Fitting a nanobody to an XdhC-CoxI domain

How can a binder grip a surface that mixes oily side chains, charged groups and bare backbone? That is the problem at this site on an XdhC-CoxI domain-containing protein from Clostridia, where helices and loops adjoin a strand.

Target: MTAEIIQTILDALRNRRKVALVTLCSTDGSTPRKAGAKMLVFPEGNIMGTIGGGSLEYQAIQKALTVLDTGQAVYCTCNLDDLGMVCGGRGTVYIECFGGEI

Starting nanobody: QVQLQESGGGLVQAGSSLRLACAATGSIFRAYDMGWYRQAPGKQRGMVAIITRSGSLIYADSVKGRFTISRDNAKNTVYLQMNSLKPEDTATYYCHAMERRREGGYVLGEMYWGQGTQVTVSS

Predicted complex (target, then binder):
């Protein structure tokens, strides 16, 4: 998992393409994924990897698209408590943009 | 390889309802998360509702209780029932599909988009 993500970031840098890296930093309560999970988000919305699926992942994809647009890294806490959709708890993610420059 | 076509948009007054439909062709519909995103002028495209391939439902906070997503696997169609429409719901609504595959111990997700259908809600 991590090696493929790192190689893809290197390829994006070499090809001057942007990619966002989402890292799950911490969780409170029950989540389907452990801290340290990683996911890449591409400008088209495609992904490589996962941070656990569900609402957290779709929220993180949305924020990653913003990071790809602004170039500014984001450290944010996402609530996992949508009605009926995710077991309780919170997730903190760090999202950063790579590519475009060497 | 999925092709998506939206229908059901239009101009309506606040408080009205609309039902959007998205027909999928060309690929196995059941293997995809399906959903709706929307984009107002000058704003970023944002998630509205997702129905996963396992049937889980995800809604943006701004539409919970007003919008309902559903899918009909026999017709390869996903629907968005929009009730109690507000002027802030005005946007182009895009049908979305995400195919997830495992390759070499990692997940790849590929997104497909429709052309969009306009929803305009006047006050």
């Amino acid at each position: 998992m991590t090696a493929e993500i790192i190689q893809t970031i290197l390829d994006a840098l070499r090809n001057r393409r942007k990619v966002a890296l989402v890292t799950l930093c911490s969780t409170d309560g029950s989540t389907p994924r452990k801290a340290g999970a990683k996911m890449l988000v591409f400008p088209e919305g495609n992904i490589m990897g996962t941070i656990g699926g569900g609402s957290l992942e779709y929220q993180a994809i949305q924020k990653a698209l913003t990071v790809l647009d602004t170039g500014q890294a984001v450290y944010c806490t996402c609530n996992l408590d949508d009605l009926g959709m995710v077991c309780g708890g919170r997730g903190t993610v760090y999202i950063e943009c790579f590519g475009g420059e060497i | 390889q999925v092709q998506l076509q939206e229908s059901g948009g239009g101009l309506v007054q606040a408080g009205s309802s609309l039902r959007l439909a998205c027909a999928a062709t060309g690929s196995i519909f059941r293997a995809y998360d399906m959903g709706w995103y929307r984009q107002a002028p000058g704003k970023q495209r944002g998630m509205v509702a997702i129905i996963t391939r396992s049937g889980s439902l995800i809604y943006a906070d701004s539409v919970k209780g007003r919008f309902t997503i559903s899918r009909d696997n026999a017709k390869n169609t996903v629907y968005l029932q929009m009730n109690s429409l507000k002027p802030e719901d005005t946007a182009t609504y895009y049908c979305h599909a995400m195919e997830r595959r495992r390759e070499g111990g990692y997940v790849l997700g590929e997104m497909y988009w429709g052309q969009g259908t306009q929803v305009t809600v006047s006050s």

Numbering is sequential along each chain, with no antibody scheme applied. Every structure here is modelled, and every verdict on binding is a prediction from that model, not a measurement. Each variant is built on, and compared with, the incumbent, the leading design at that point.

1. What does Y106I do in the binder's CDR3 loop? Prediction: the modelled interface improves. Tyrosine rests against the target's Met1 and Glu4, whereas isoleucine meets Met1, Ile5, Met48 and Gly49. A compact, branched side chain probably suits this largely nonpolar patch. The swap is kept.

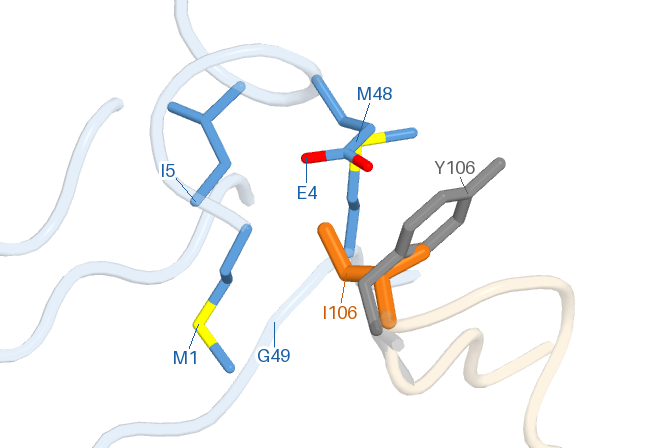
Y106I beside target Met1, Glu4, Ile5, Met48 and Gly49, with the old side chain gray, the new one orange and target residues blue. Here and below, any dashes link polar atoms that lie close in one sampled model; the text follows the consensus of the predictions, so the two can differ.

2. How does D33E in CDR1 fare with L57V in CDR2? Prediction: predicted affinity is lower. Glutamate keeps aspartate's hydrogen bond to target Tyr58, while valine gives up leucine's contact with target Leu83. Despite gains elsewhere, the binder's Ile58 and Arg100 lose contacts with Tyr58. The longer acid may disturb that cluster, but either swap could be responsible.

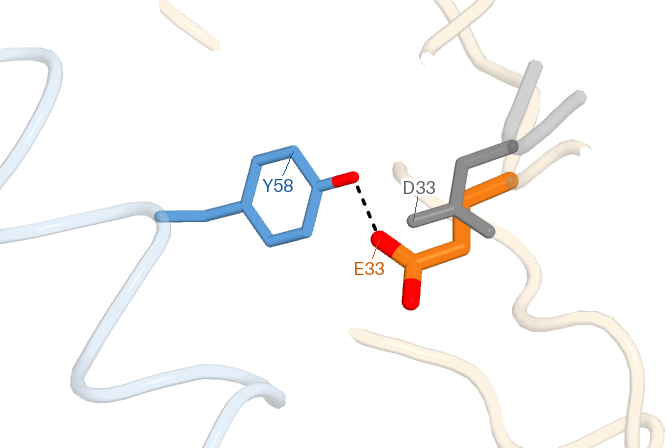
D33E beside target Tyr58.

3. What follows from D33A with V107A? Prediction: the variant is predicted to bind far worse. No reliable pose emerges. Alanine cannot reproduce binder Asp33's hydrogen bond to target Tyr58. Binder Val107 bonds to target Gly49 through its backbone, which alanine retains, so the lost acid is the likelier cause, though it is not tested alone.

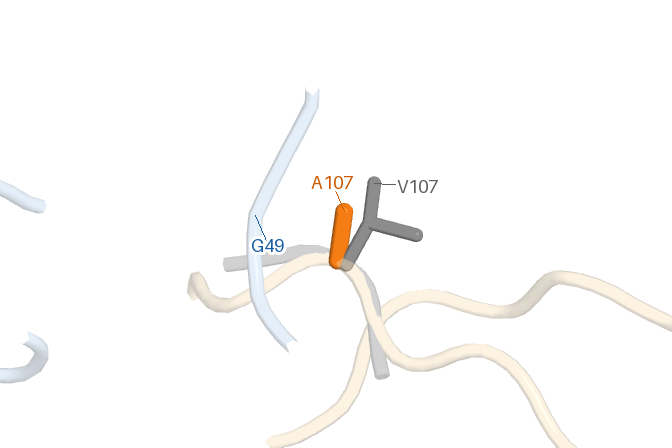
V107A beside target Gly49.

4. What about L108Y and E110K, both in CDR3? Prediction: the pair is computed to be favorable. Tyrosine lies against target Met48 as leucine does, and lysine only grazes target Asn46, where glutamate sat closely. Removing a negative charge may help on a target with several nearby acids, but the contacts offer no clear explanation. Both swaps are carried forward.

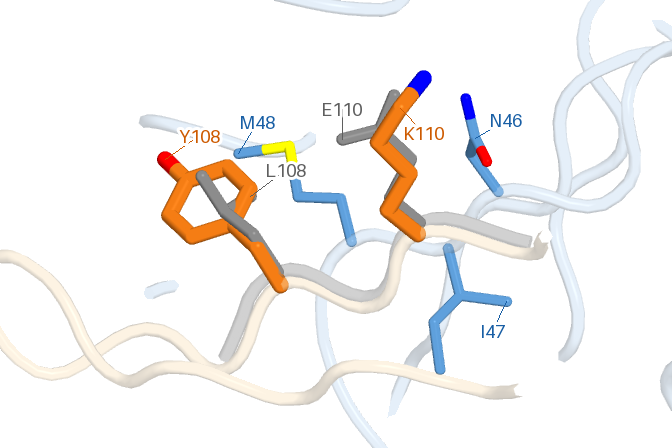
L108Y and E110K beside target Asn46, Ile47 and Met48.

5. Does L57I in CDR2 matter? Prediction: the modelled interface is essentially unchanged. Leucine brushes the target's Gly84 and Met85, and isoleucine brushes Leu83. Such glancing contact probably cannot distinguish the isomers. The incumbent stays.

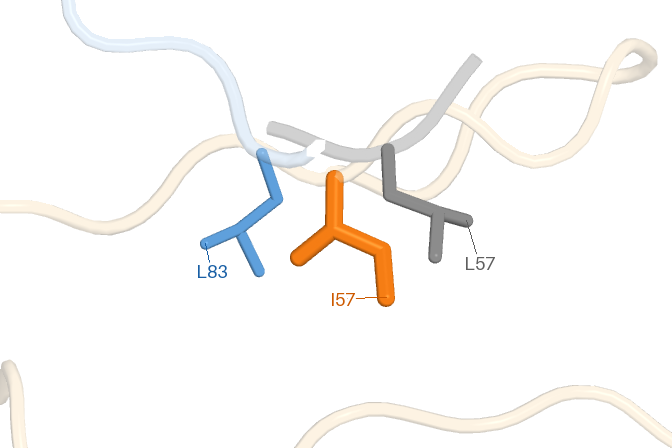
L57I beside target Leu83.

6. What happens with I58Y and R100A? Prediction: the modelled interface deteriorates sharply, and the binder cannot be placed with confidence. In the incumbent, Ile58 fits against target Gly54 and Ser55, while Arg100 forms a salt bridge with target Glu57 and a hydrogen bond to target Tyr58. Alanine can supply neither bond, and tyrosine may crowd the helix. Either could cause the collapse.

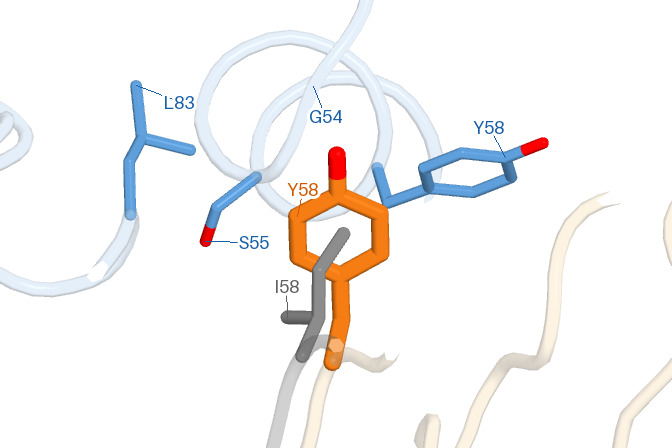
I58Y beside target Gly54, Ser55, Tyr58 and Leu83.

7. How do I106V and Y108L compare with the incumbent? Prediction: they are about level by the score. Valine loses target Met1 but holds Glu4 and Met48, and leucine covers Met48 as tyrosine does. A smaller branched residue seems acceptable at binder position 106, and a ring seems optional at 108. Neither swap is adopted.

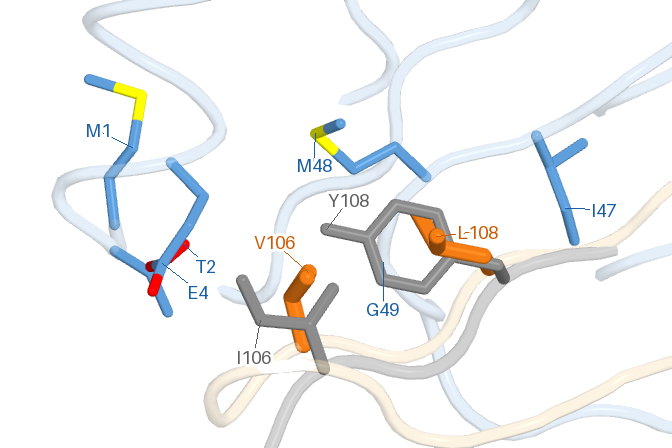
I106V and Y108L beside target Met1, Glu4 and Met48.

8. What is the effect of Y59P in CDR2? Prediction: predicted affinity hardly moves. Tyrosine makes a backbone hydrogen bond with target Leu83. Proline, which has no amide hydrogen, leans against that residue instead. Either the bond is worth little or the packing offsets its loss, and the incumbent stands.

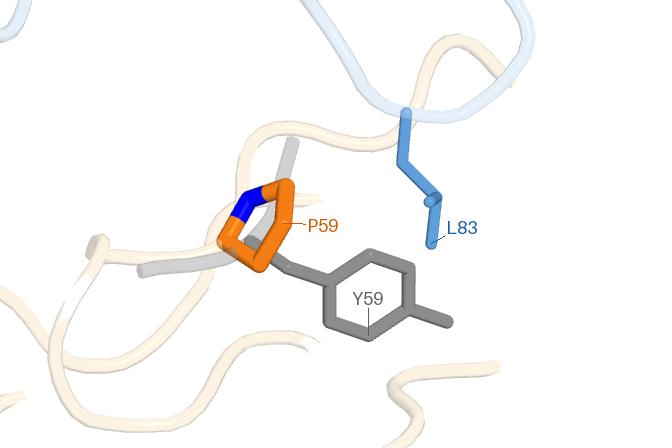
Y59P beside target Leu83.

9. What does G109V do in CDR3? Prediction: it is computed to be strongly unfavorable, leaving no trustworthy pose. Binder Gly109 pairs backbone to backbone with target Ile47. Valine could make that bond in principle, so the likely trouble is a side chain with no room, or a backbone shape that needs glycine.

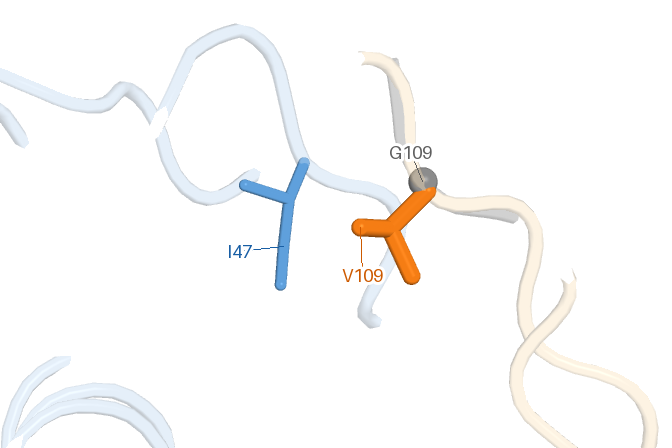
G109V beside target Ile47.

10. Where do S56Y and I58L take CDR2? Prediction: the variant is inferior by the score. Tyrosine reaches target Met85, where serine had no lasting partner. Leucine, however, leaves isoleucine's seat on target Gly54 and Ser55 for Asp82. Trading helix contact for loop contact may be a poor bargain, although the swaps are not separated.

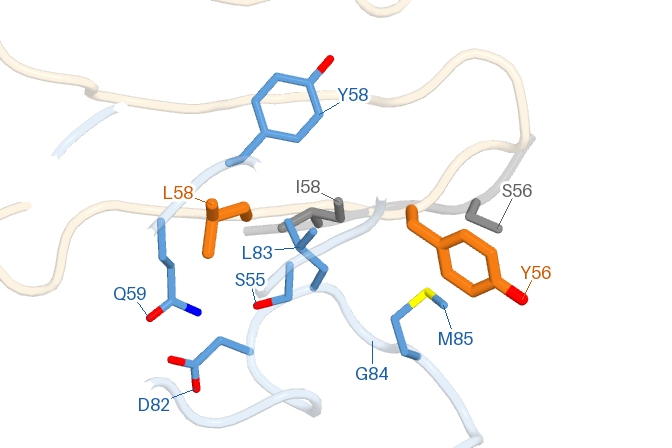
S56Y and I58L beside target Ser55, Asp82 and Met85.

11. What comes of V107N with K110Q? Prediction: binding is predicted to be much the same. Asparagine preserves valine's backbone bond to target Gly49 and its contact with Thr50, while glutamine gains a hydrogen bond to target Asn46. New polar bonds often merely replace bonds to water, which may explain the tie. The incumbent remains.

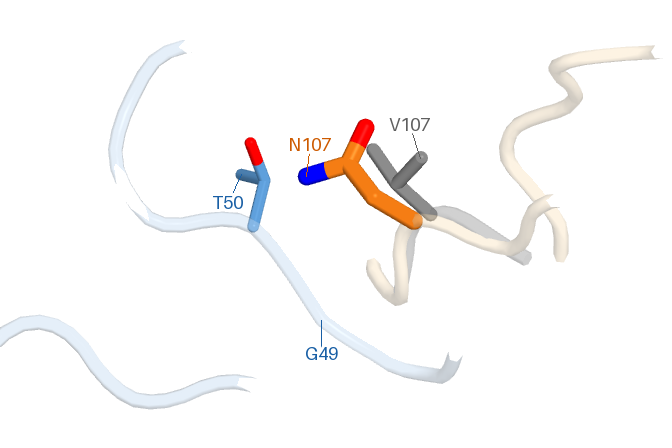
V107N beside target Gly49 and Thr50.

12. How does the binder respond to D33W and M111N? Prediction: predicted affinity is much lower. Tryptophan touches target Tyr58 and Ile61 but lacks aspartate's hydrogen bond. Asparagine gives up methionine's contact with Ile61 and bonds to the backbone of target Glu44 and Gly45. The pose shifts, and binder Arg100 and Met47 lose their bonds to target Tyr58 and Gln62, respectively. Tryptophan's bulk is a plausible but unproven cause.

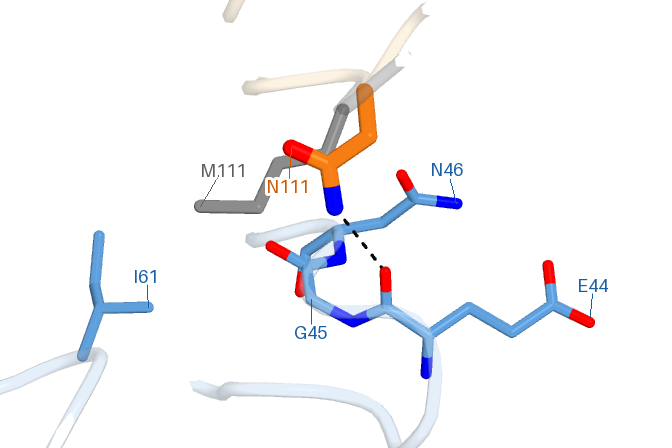
M111N beside target Glu44, Gly45, Asn46 and Ile61.

13. What if I106Y is combined with Y108L? Prediction: the modelled interface deteriorates. Tyrosine touches target Glu4 and Met48 but loses Met1, and leucine stays on Met48. Variant 7 differs only in having valine at 106 and holds level, which points to the tyrosine. Its contacts resemble valine's, so the cost may lie in accommodating the ring.

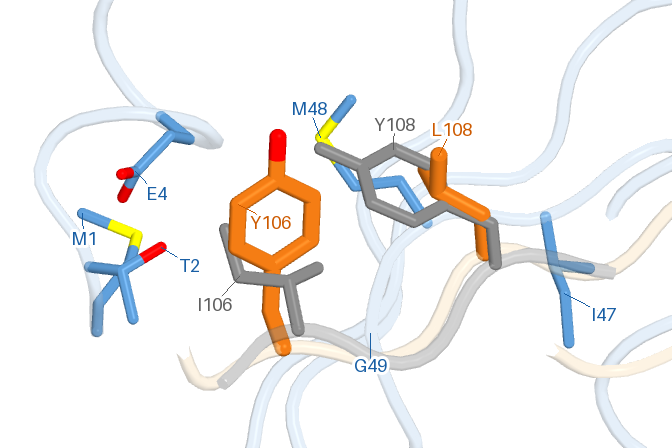
I106Y and Y108L beside target Met1, Glu4 and Met48.

14. What do K110H and M111Q bring? Prediction: the pair is computed to be neutral. Histidine hydrogen-bonds to target Asn46, which lysine only skims. Glutamine bonds to the backbone of target Gly45 but loses methionine's contact with Ile61. Gains and losses may cancel, and neither swap is kept.

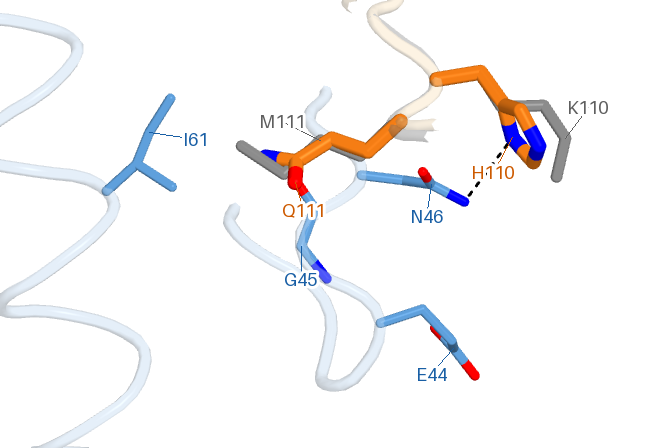
K110H and M111Q beside target Gly45, Asn46 and Ile61.

15. How does Y59M fare? Prediction: the modelled interface is no better and no worse. The backbone bond to target Leu83 disappears, and methionine finds no stable partner. Taken with the proline variant, this suggests that binder position 59 contributes little. The incumbent keeps its place.

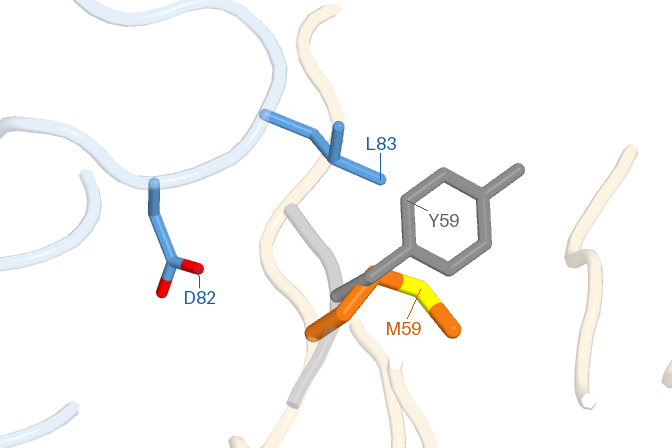
Y59M beside target Asp82 and Leu83.

16. What results from I28S in CDR1 with M111S in CDR3? Prediction: the variant is superior by the score. Binder position 28 makes no lasting target contact with either residue. Ser111 loses target Ile61, keeps the backbone bond to Asn46 and adds a bond to the backbone of Gly45, while binder Arg100 settles against target Tyr58. Glutamine made the same bonds without a gain, so serine's small size may matter, but I28S could also contribute. Both swaps are kept.

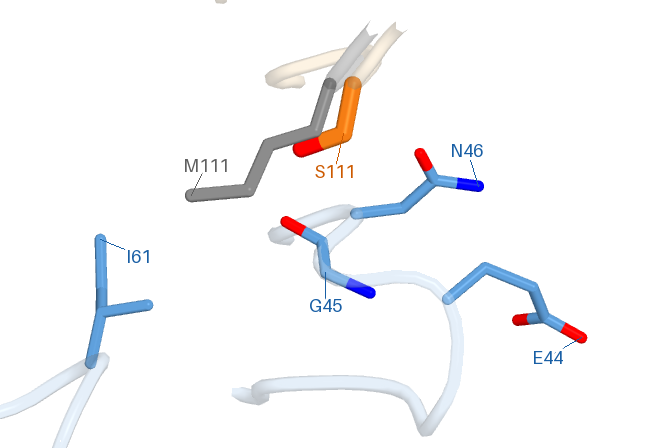
M111S beside target Glu44, Gly45, Asn46 and Ile61.

Variant 16 is the best design overall. It carries I28S, Y106I, L108Y, E110K and M111S, has a confidently modelled interface, and is predicted to bind far better than the starting nanobody.

Final nanobody: QVQLQESGGGLVQAGSSLRLACAATGSSFRAYDMGWYRQAPGKQRGMVAIITRSGSLIYADSVKGRFTISRDNAKNTVYLQMNSLKPEDTATYYCHAMERRREGGIVYGKSYWGQGTQVTVSS

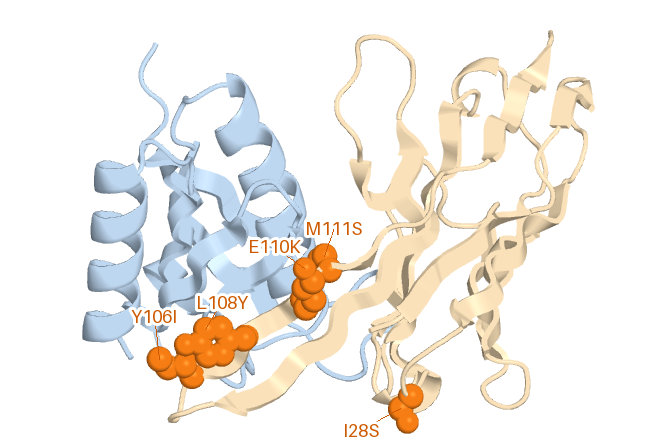
The whole final complex, with the target pale blue, the binder pale orange and the side chains that differ from the start as orange spheres.

What does this target want? The predictions favor a CDR3 that runs along the target strand, with backbone bonds from binder positions 107, 109 and 111 to Gly49, Ile47 and Asn46. They favor glycine at 109, a branched aliphatic residue at 106, and leucine or tyrosine at 108 to cover target Met48. Serine at 111 appears suitable, on evidence from a paired swap.

On the helix, they favor keeping the binder's Asp33 and Arg100 bonded to target Tyr58, with the arginine also pairing with Glu57, and the binder's Ile58 against target Gly54 and Ser55. Every variant that alters these binder residues fares worse, though always with a second swap present. Binder positions 57, 59 and 110 appear more forgiving. The predictions argue against a ring at 106, valine at 109, and extra contacts gained at the expense of those around target Tyr58.